An antibody Fv against a bacterial pyrophosphokinase

The target was 2-amino-4-hydroxy-6-hydroxymethyldihydropteridine pyrophosphokinase, a folate-pathway enzyme from Bacteroidaceae. Its site comprised mainly two helical stretches and adjoining loops, mixing hydrophobic and charged side chains.

Target sequence: MKTKHRCIICLGSNTESEHHMNWAEEILSDLFPKMRWGEIVETAPEGTETTTSYLNRAAVVETDMGFEDIKILFKDIERKCGRTPEGKQKGIIPLDIDLLVFDMEVIKPADMEKNYVKQALNTLSEQADYTSFTYPSRV

Starting heavy and light variable domains: VH: QITLKESGPTLVKPTQTLTLTCTVSGFEVKGKMMHWIRQPPGKALEWLGVIYRRGSTRYNAAFMSRLTITKDNSKNQVVLTMNNMDPVDTATYYCARLDVSSMSLFYWGQGTLVTVSS VL: DIQMTQSPSSLSASVGDRVTITCKASQDTDKFVAWYQQKPGKAPKLLIYDADKLETGVPDRFSGSGYGTDFTFTISSLQPEDIATYFCQQGMGLPYTFGQGTKLEIK

Here is the predicted structure of the unmutated complex.
């Protein structure tokens, strides 16, 4: 039996960011044909050792993959972009795929308060086909 | 059925520009990243570059000064252009595509041998 | 760039033999190594991806193992149709890089 899940994710990159964001969009769009993509936003570096700006992008994913399987998939995709523990310690993020919301559960509530996440999420909520879309954001 | 086919000249002279065309069927090149790889006779394969669905590119640094990859979505084609050919560039040239389930180069064209000589 | 060093460069074996080919990466590639078969005048054929996963339609006498920098490709019982060149490829980062290949011959 297939159980459908709706997820909200945020991609980020501060290293060859146009390349990695394009690569990730193509891989994820092939895996999840019904993905809805927000717009790419450029943000200033936050808490990194690099002066390069970040690109971020939010998306909505519908999938029959379970929570743990989708996290494993996202980590595999990040590693294929050359993400390493050493690079992360130096603030070099070729690709970061954050699972923000899984079904009705906010997975990363601290991240939901970050400005770049809010900017990226707003590009989803402004789309015509998402005018009624809501996500758990507290009240 | 997915197929890829390379076409273009099989003989070029040193200093000339090589143009190869990869024609695909069974999918739209518009939606896919496409790779070019070559293999000199008796040697290892060399990855040349990739063009993404939106038209941006990434090239192997060893070739990037001479290499251009473009798409023609209306013809379902990807084009490789390599300037200033030299006899060491003699190789079989392949276009290839990832299969999303393996995230590996599964779909290959048959290849075209390009000989660079006077 | 990540260098892929493959050994041996050539190998002769009899039908039914177990054949083992190794690849060593110059940097950590996690599990992201693929193995290809290439027959003369043909494009490479993907056999193994993610170090140990068998591609659809590939006979189960082919297998792979490894993680990080050390990878092994095995044919458990060599068949006459397995005469080819075999090579590894790292898919961890761009540029993708390939081993020089192992030419496999039947005695």
């Amino acid at each position: 039996m297939k159980t459908k899940h709706r997820c909200i994710i945020c991609l980020g990159s501060n290293t060859e960011s146009e390349h990695h964001m394009n690569w990730a969009e193509e891989i994820l769009s092939d895996l999840f044909p019904k993905m809805r993509w927000g717009e790419i936003v450029e943000t200033a570096p936050e808490g990194t050792e690099t002066t390069t700006s970040y690109l971020n992008r939010a998306a909505v994913v519908e999938t029959d993959m379970g929570f743990e399987d989708i996290k494993i998939l996202f980590k595999d995709i990040e590693r294929k972009c050359g993400r390493t523990p050493e690079g992360k310690q130096k603030g070099i993020i070729p690709l970061d795929i954050d699972l923000l919301v899984f079904d009705m559960e906010v997975i990363k509530p601290a991240d939901m308060e970050k400005n770049y996440v809010k900017q990226a999420l707003n590009t989803l909520s402004e789309q015509a086909d998402y005018t009624s879309f809501t996500y758990p954001s507290r009240v | 059925q997915i197929t890829l086919k390379e076409s273009g000249p099989t003989l070029v002279k040193p200093t000339q520009t090589l143009t190869l065309t990869c024609t695909v069927s069974g999918f739209e090149v518009k939606g896919k990243m496409m790779h070019w790889i070559r293999q000199p006779p008796g040697k290892a394969l060399e990855w040349l570059g990739v063009i993404y669905r939106r038209g941006s590119t990434r090239y192997n640094a060893a070739f990037m000064s001479r290499l251009t990859i473009t798409k023609d979505n209306s013809k379902n084609q990807v084009v490789l252009t390599m300037n200033n050919m030299d006899p060491v560039d003699t190789a079989t040239y392949y276009c290839a595509r990832l299969d999303v389930s393996s995230m590996s180069l599964f779909y290959w064209g048959q290849g075209t041998l390009v000989t660079v000589s006077s | 760039d990540i260098q892929m060093t493959q050994s041996p460069s050539s190998l002769s074996a009899s039908v039914g033999d177990r054949v083992t080919i190794t690849c060593k990466a110059s940097q950590d590639t996690d599990k992201f190594v693929a193995w290809y078969q290439q027959k003369p005048g043909k494009a490479p054929k993907l056999l193994i991806y993610d170090a140990d996963k068998l591609e659809t339609g590939v006979p189960d006498r082919f297998s792979g193992s490894g993680y990080g920098t050390d990878f092994t490709f095995t044919i458990s019982s060599l068949q006459p149709e397995d005469i080819a060149t075999y090579f590894c490829q790292q898919g961890m980062g761009l540029p993708y890089t390939f081993g020089q290949g192992t030419k496999l011959e039947i005695k």

All structures and binding effects were computed, and none was tested experimentally. Numbering ran sequentially along each chain, not by an antibody scheme.

At the start, heavy Met33, Val100 and Met103 covered target Trp23, Ile27, Leu31 and Ile77, while basic residues on both chains paired with target carboxylates. Each mutant was made from, and compared with, the best so far, called the working design.

The first mutant combined light D52T and M92L. Asp52 had no steady contact, and Met92 grazed target Arg79, Lys80 and Gly82. In the model, the pair seemed to help binding, and it became the working design. Thr52 made no steady contact either, while Leu92 rested on target Gly82. A closer fit there may have contributed, although neither swap was tested alone.

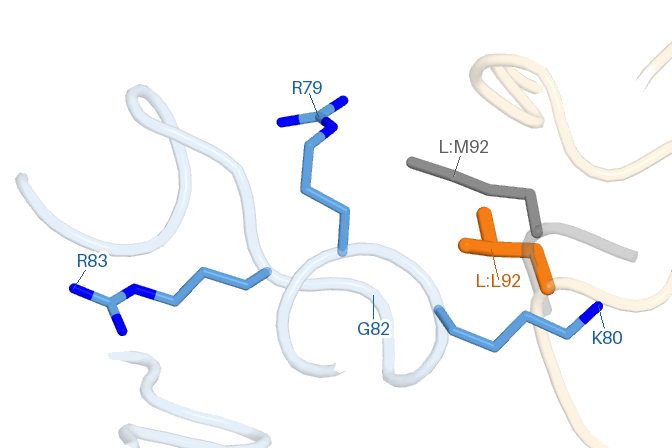
Light M92L near target Arg79, Lys80 and Gly82, with the old side chain gray, the new orange and target residues blue. Only one of the repeated predictions is pictured each time, with dashes for its possible hydrogen bonds; the text follows the consensus of the predictions, so the two can differ.

Heavy Y52W and R53G came next. Tyr52 lay against target His19 and Asn22, hydrogen-bonding to the former; Arg53 formed a salt bridge with target Glu25 and a hydrogen bond with Ser29. The swaps left a weaker predicted binder and were dropped. No reliable pose emerged, so crowding by the indole and loss of the charge pair remained conjectures.

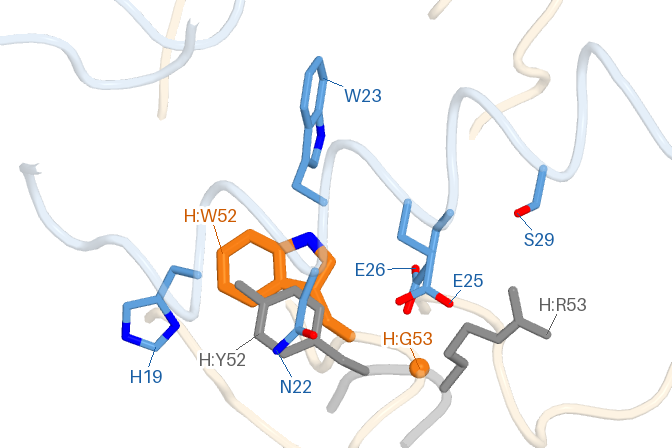
Heavy Y52W and R53G near target His19, Asn22, Glu25 and Ser29.

Heavy Y52N replaced the same ring, while light K31H altered the salt-bridge partner of target Asp76. Following these swaps, the Fv was expected to bind far less tightly. Its placement was uncertain, but asparagine offers little packing surface, and a mostly neutral histidine would pair poorly with aspartate.

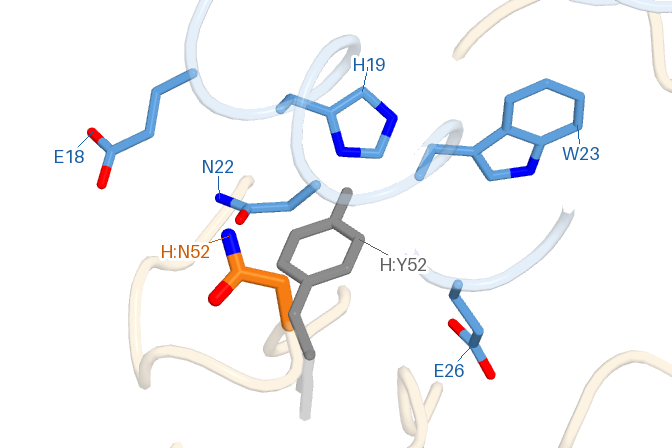
Heavy Y52N near target His19, Asn22 and Trp23.

Heavy S56R changed a serine hydrogen-bonded to target Asn22, and light F32M a ring lying on target Arg79 and Lys80. Together they seemed to hurt modelled binding. Arg56 paired with target Glu18 and Met32 kept the ring's partners, but light Asp30 and Lys31 lost their bridges to target Arg79 and Asp76. Those losses may have outweighed the gain.

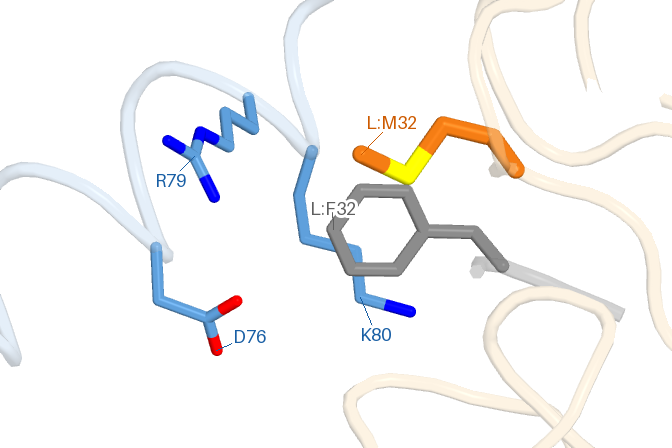
Light F32M near target Asp76, Arg79 and Lys80.

Heavy R53N removed the arginine contacting target Glu25 and Ser29, and light L94H a leucine resting on target His19. This left a far weaker binder by prediction, with no dependable pose. A lost charge pair and a more polar packing surface were both plausible causes.

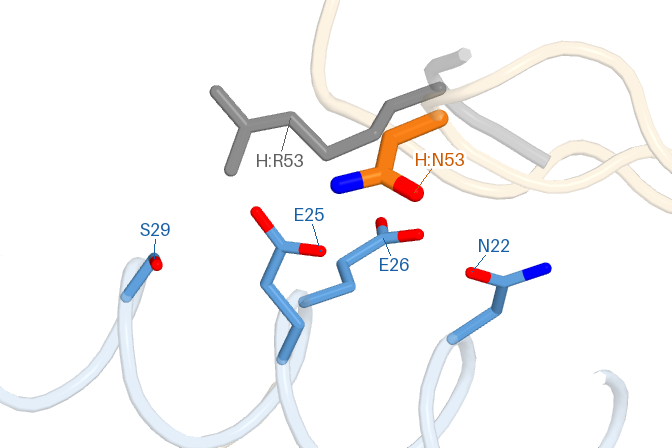
Heavy R53N near target Glu25, Glu26 and Ser29.

Heavy R54K exchanged an arginine bridged to target Glu25 and close to target Arg57; light L92D replaced the leucine on target Gly82. Afterward, the Fv was predicted to bind much less tightly. The complex was unresolved, but since lysine preserved the charge, suspicion fell more on placing a carboxylate at a packing position.

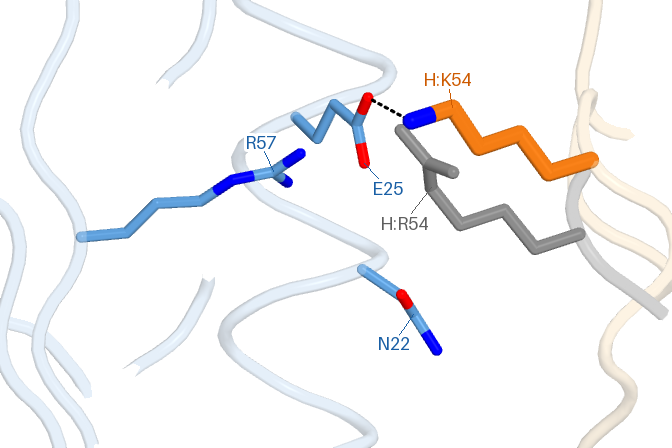
Heavy R54K near target Asn22, Glu25 and Arg57.

Heavy Y52V and R58A shortened the ring on target His19 and the arginine paired with target Glu16, respectively. They seemed to hurt computed binding severely. No trustworthy contacts could be read, though both side chains were probably too short to reach the old partners.

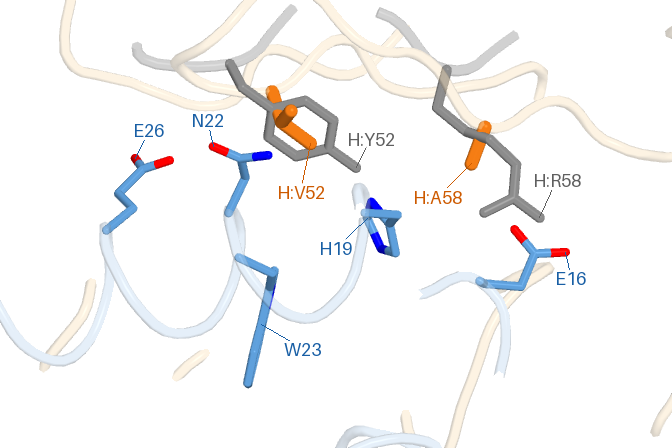
Heavy Y52V and R58A near target Glu16, His19 and Asn22.

Heavy M33K changed the methionine lying on target Trp23 and Glu26, and heavy Y52L the ring on target His19 and Asn22. The result was a much weaker predicted binder that could not be placed reliably. Burying a charge against tryptophan may have compounded the loss of the ring.

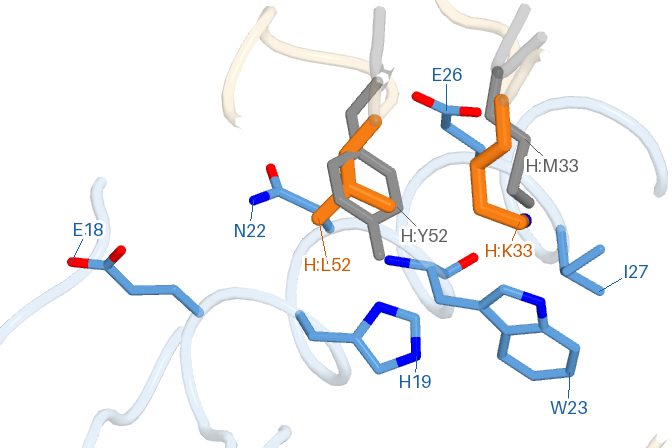
Heavy M33K and Y52L, laid onto the earlier pose, near target His19, Asn22, Trp23 and Glu26.

Heavy M33R and light L92D put charges where side chains had covered target Trp23 and Gly82. Following them, far looser binding was expected, and the pose was again uncertain. Both positions probably preferred nonpolar residues, despite target Glu26 lying beside heavy position 33. The first mutant remained the working design.

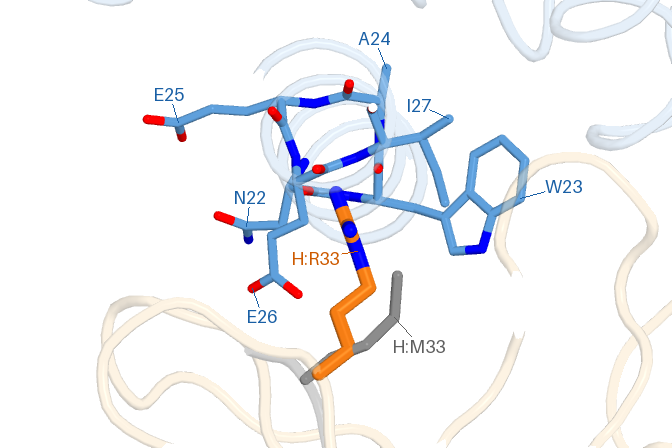
Heavy M33R, laid onto the earlier pose, near target Trp23, Glu26 and Ile27.

Light D30S removed the aspartate bridged to target Arg79, while light V33L changed a residue without steady target contact. The pair seemed to help predicted binding greatly and was carried forward. Neither new residue held a steady contact, but the pose shifted. Heavy Tyr52 gained packing on target Glu18, heavy Arg54 on target Glu25, and light Lys31 hydrogen-bonded to the backbone of target Arg79; hydrogen bonds to target Asn22 and Ser29 disappeared. The light-chain loop may have settled differently, though the contacts did not explain so large a gain.

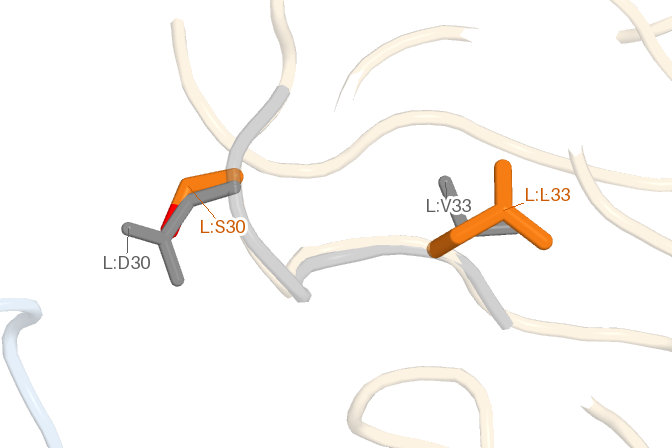
Light D30S and V33L, with the old binder laid onto the new pose and no target residue close enough to draw.

Heavy Y52L was then joined by light K31E. Tyr52 now touched target Glu18, His19 and Asn22, and Lys31 the backbone of target Arg79. These swaps left a far weaker binder in the calculation, without a credible pose. Leucine lacked the tyrosine's hydroxyl, and glutamate could not replace lysine as a donor and might have repelled target Asp76.

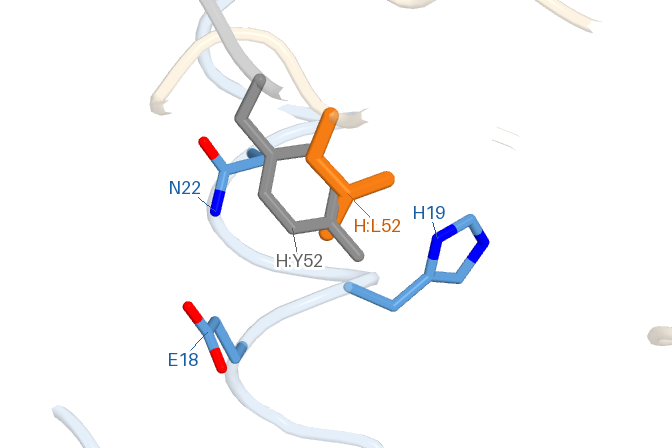
Heavy Y52L near target Glu18, His19 and Asn22.

Heavy K32Y replaced a lysine bridged to target Glu26 and Asp30, and heavy M103A a methionine against target Trp23 and Cys81. With both, the Fv was expected to bind far less tightly. Its geometry was unsettled, but it had presumably surrendered charge pairing and hydrophobic cover together.

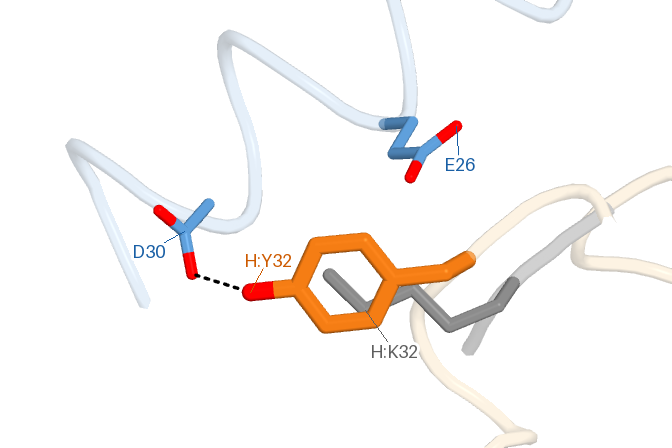
Heavy K32Y near target Glu26 and Asp30.

Heavy R54K, at the bridge to target Glu25, was paired with heavy V100A, whose valine touched target Ile27 and made a backbone hydrogen bond to Trp23. They seemed to hurt modelled binding. In a shifted pose, Lys54 kept the bridge and Ala100 met target Ile27, Asp30 and Leu31, but light Lys31 lost its bond to target Arg79 and light Phe32 left target Cys81. With packing also gained elsewhere, the contacts gave no clear explanation.

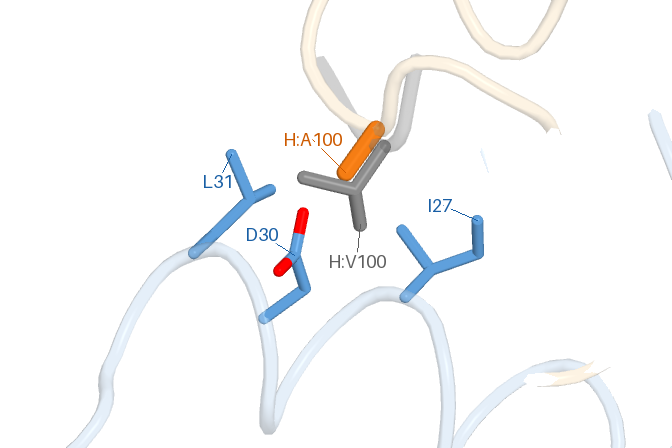
Heavy V100A near target Ile27, Asp30 and Leu31, with the old binder laid onto the new pose.

Heavy Y52S removed the ring spanning target Glu18, His19 and Asn22, and light G93H enlarged a glycine that brushed target Glu16. This produced a much weaker predicted binder of uncertain orientation. Serine may have left a gap, and histidine may have crowded its loop.

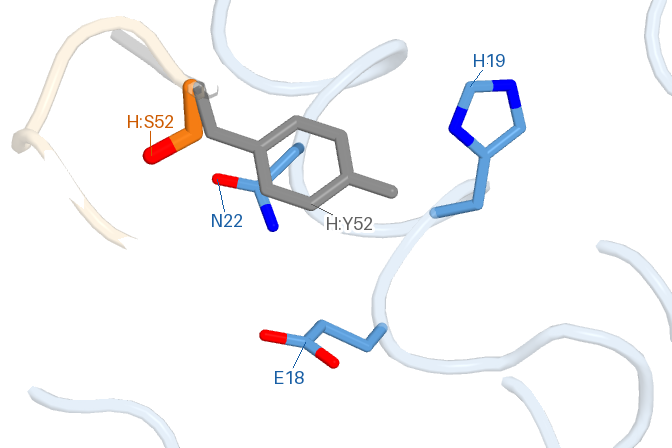
Heavy Y52S, laid onto the earlier pose, near target Glu18, His19 and Asn22.

Heavy K32Y and R54K together altered the bridges to target Glu26, Asp30 and Glu25. Following them, the Fv was predicted to bind much less tightly, and the working design stood. No firm pose emerged, but both K32Y mutants had fared very poorly, suggesting that the charge at heavy position 32 mattered.

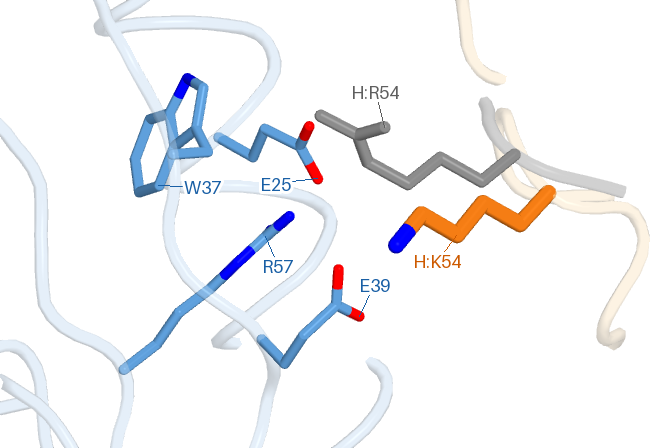
Heavy R54K near target Glu25, Trp37, Glu39 and Arg57.

Light L92M restored methionine where leucine now only skimmed target Glu16 and His20, and light P95K replaced a proline without steady contact. The pair seemed to help computed binding and was kept. Met92 lay on target Gly82, and Lys95 formed a salt bridge with target Glu16. As the pose shifted, heavy Tyr52 reached target Trp23 but lost its hydrogen bond to His19. The added charge pair was a plausible contributor, though it was not isolated.

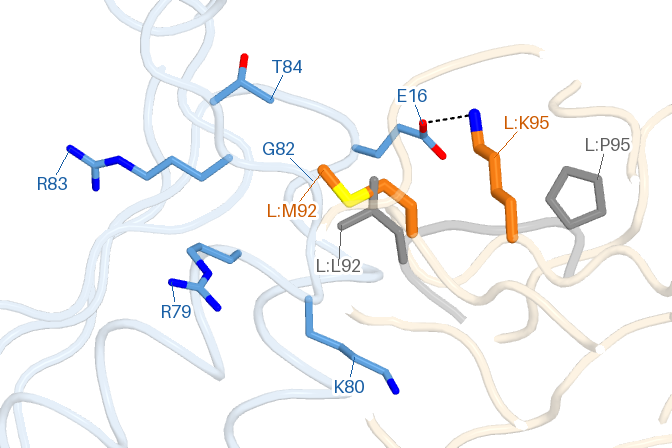
Light L92M and P95K near target Glu16 and Gly82, with the old binder laid onto the new pose.

This mutant was the best overall, predicted to bind far better than the start. It carried light D30S, V33L, D52T and P95K, with the heavy chain unchanged.

Final sequences: VH: QITLKESGPTLVKPTQTLTLTCTVSGFEVKGKMMHWIRQPPGKALEWLGVIYRRGSTRYNAAFMSRLTITKDNSKNQVVLTMNNMDPVDTATYYCARLDVSSMSLFYWGQGTLVTVSS VL: DIQMTQSPSSLSASVGDRVTITCKASQDTSKFLAWYQQKPGKAPKLLIYDATKLETGVPDRFSGSGYGTDFTFTISSLQPEDIATYFCQQGMGLKYTFGQGTKLEIK

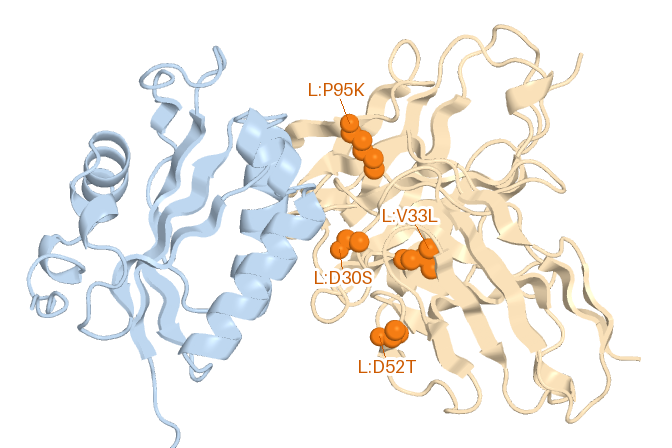
The final complex, with the target pale blue, the binder pale orange and side chains differing from the start as orange spheres.

The predictions favored nonpolar cover for target Trp23, Ile27, Leu31 and Ile77, supplied by heavy Met33, Val100 and Met103 and light Leu94. They favored tyrosine at heavy 52 against target His19 and Asn22, phenylalanine at light 32 along target Arg79 and Lys80, and methionine or leucine at light 92 near target Gly82. Around this packing, the preferred design set positive charges against target acids: heavy Lys32 at Asp30, heavy Arg54 at Glu25, light Lys31 at Asp76, and heavy Arg58 and light Lys95 at Glu16. Light Ser30 and Leu33 were favored together, even at the cost of a salt bridge.

Because swaps always came in pairs, the evidence against any one was indirect. Still, the predictions argued against replacing heavy Tyr52, charging heavy 33 or light 92, trimming heavy Val100 or Met103, and removing the positive charges that faced the target's acidic residues.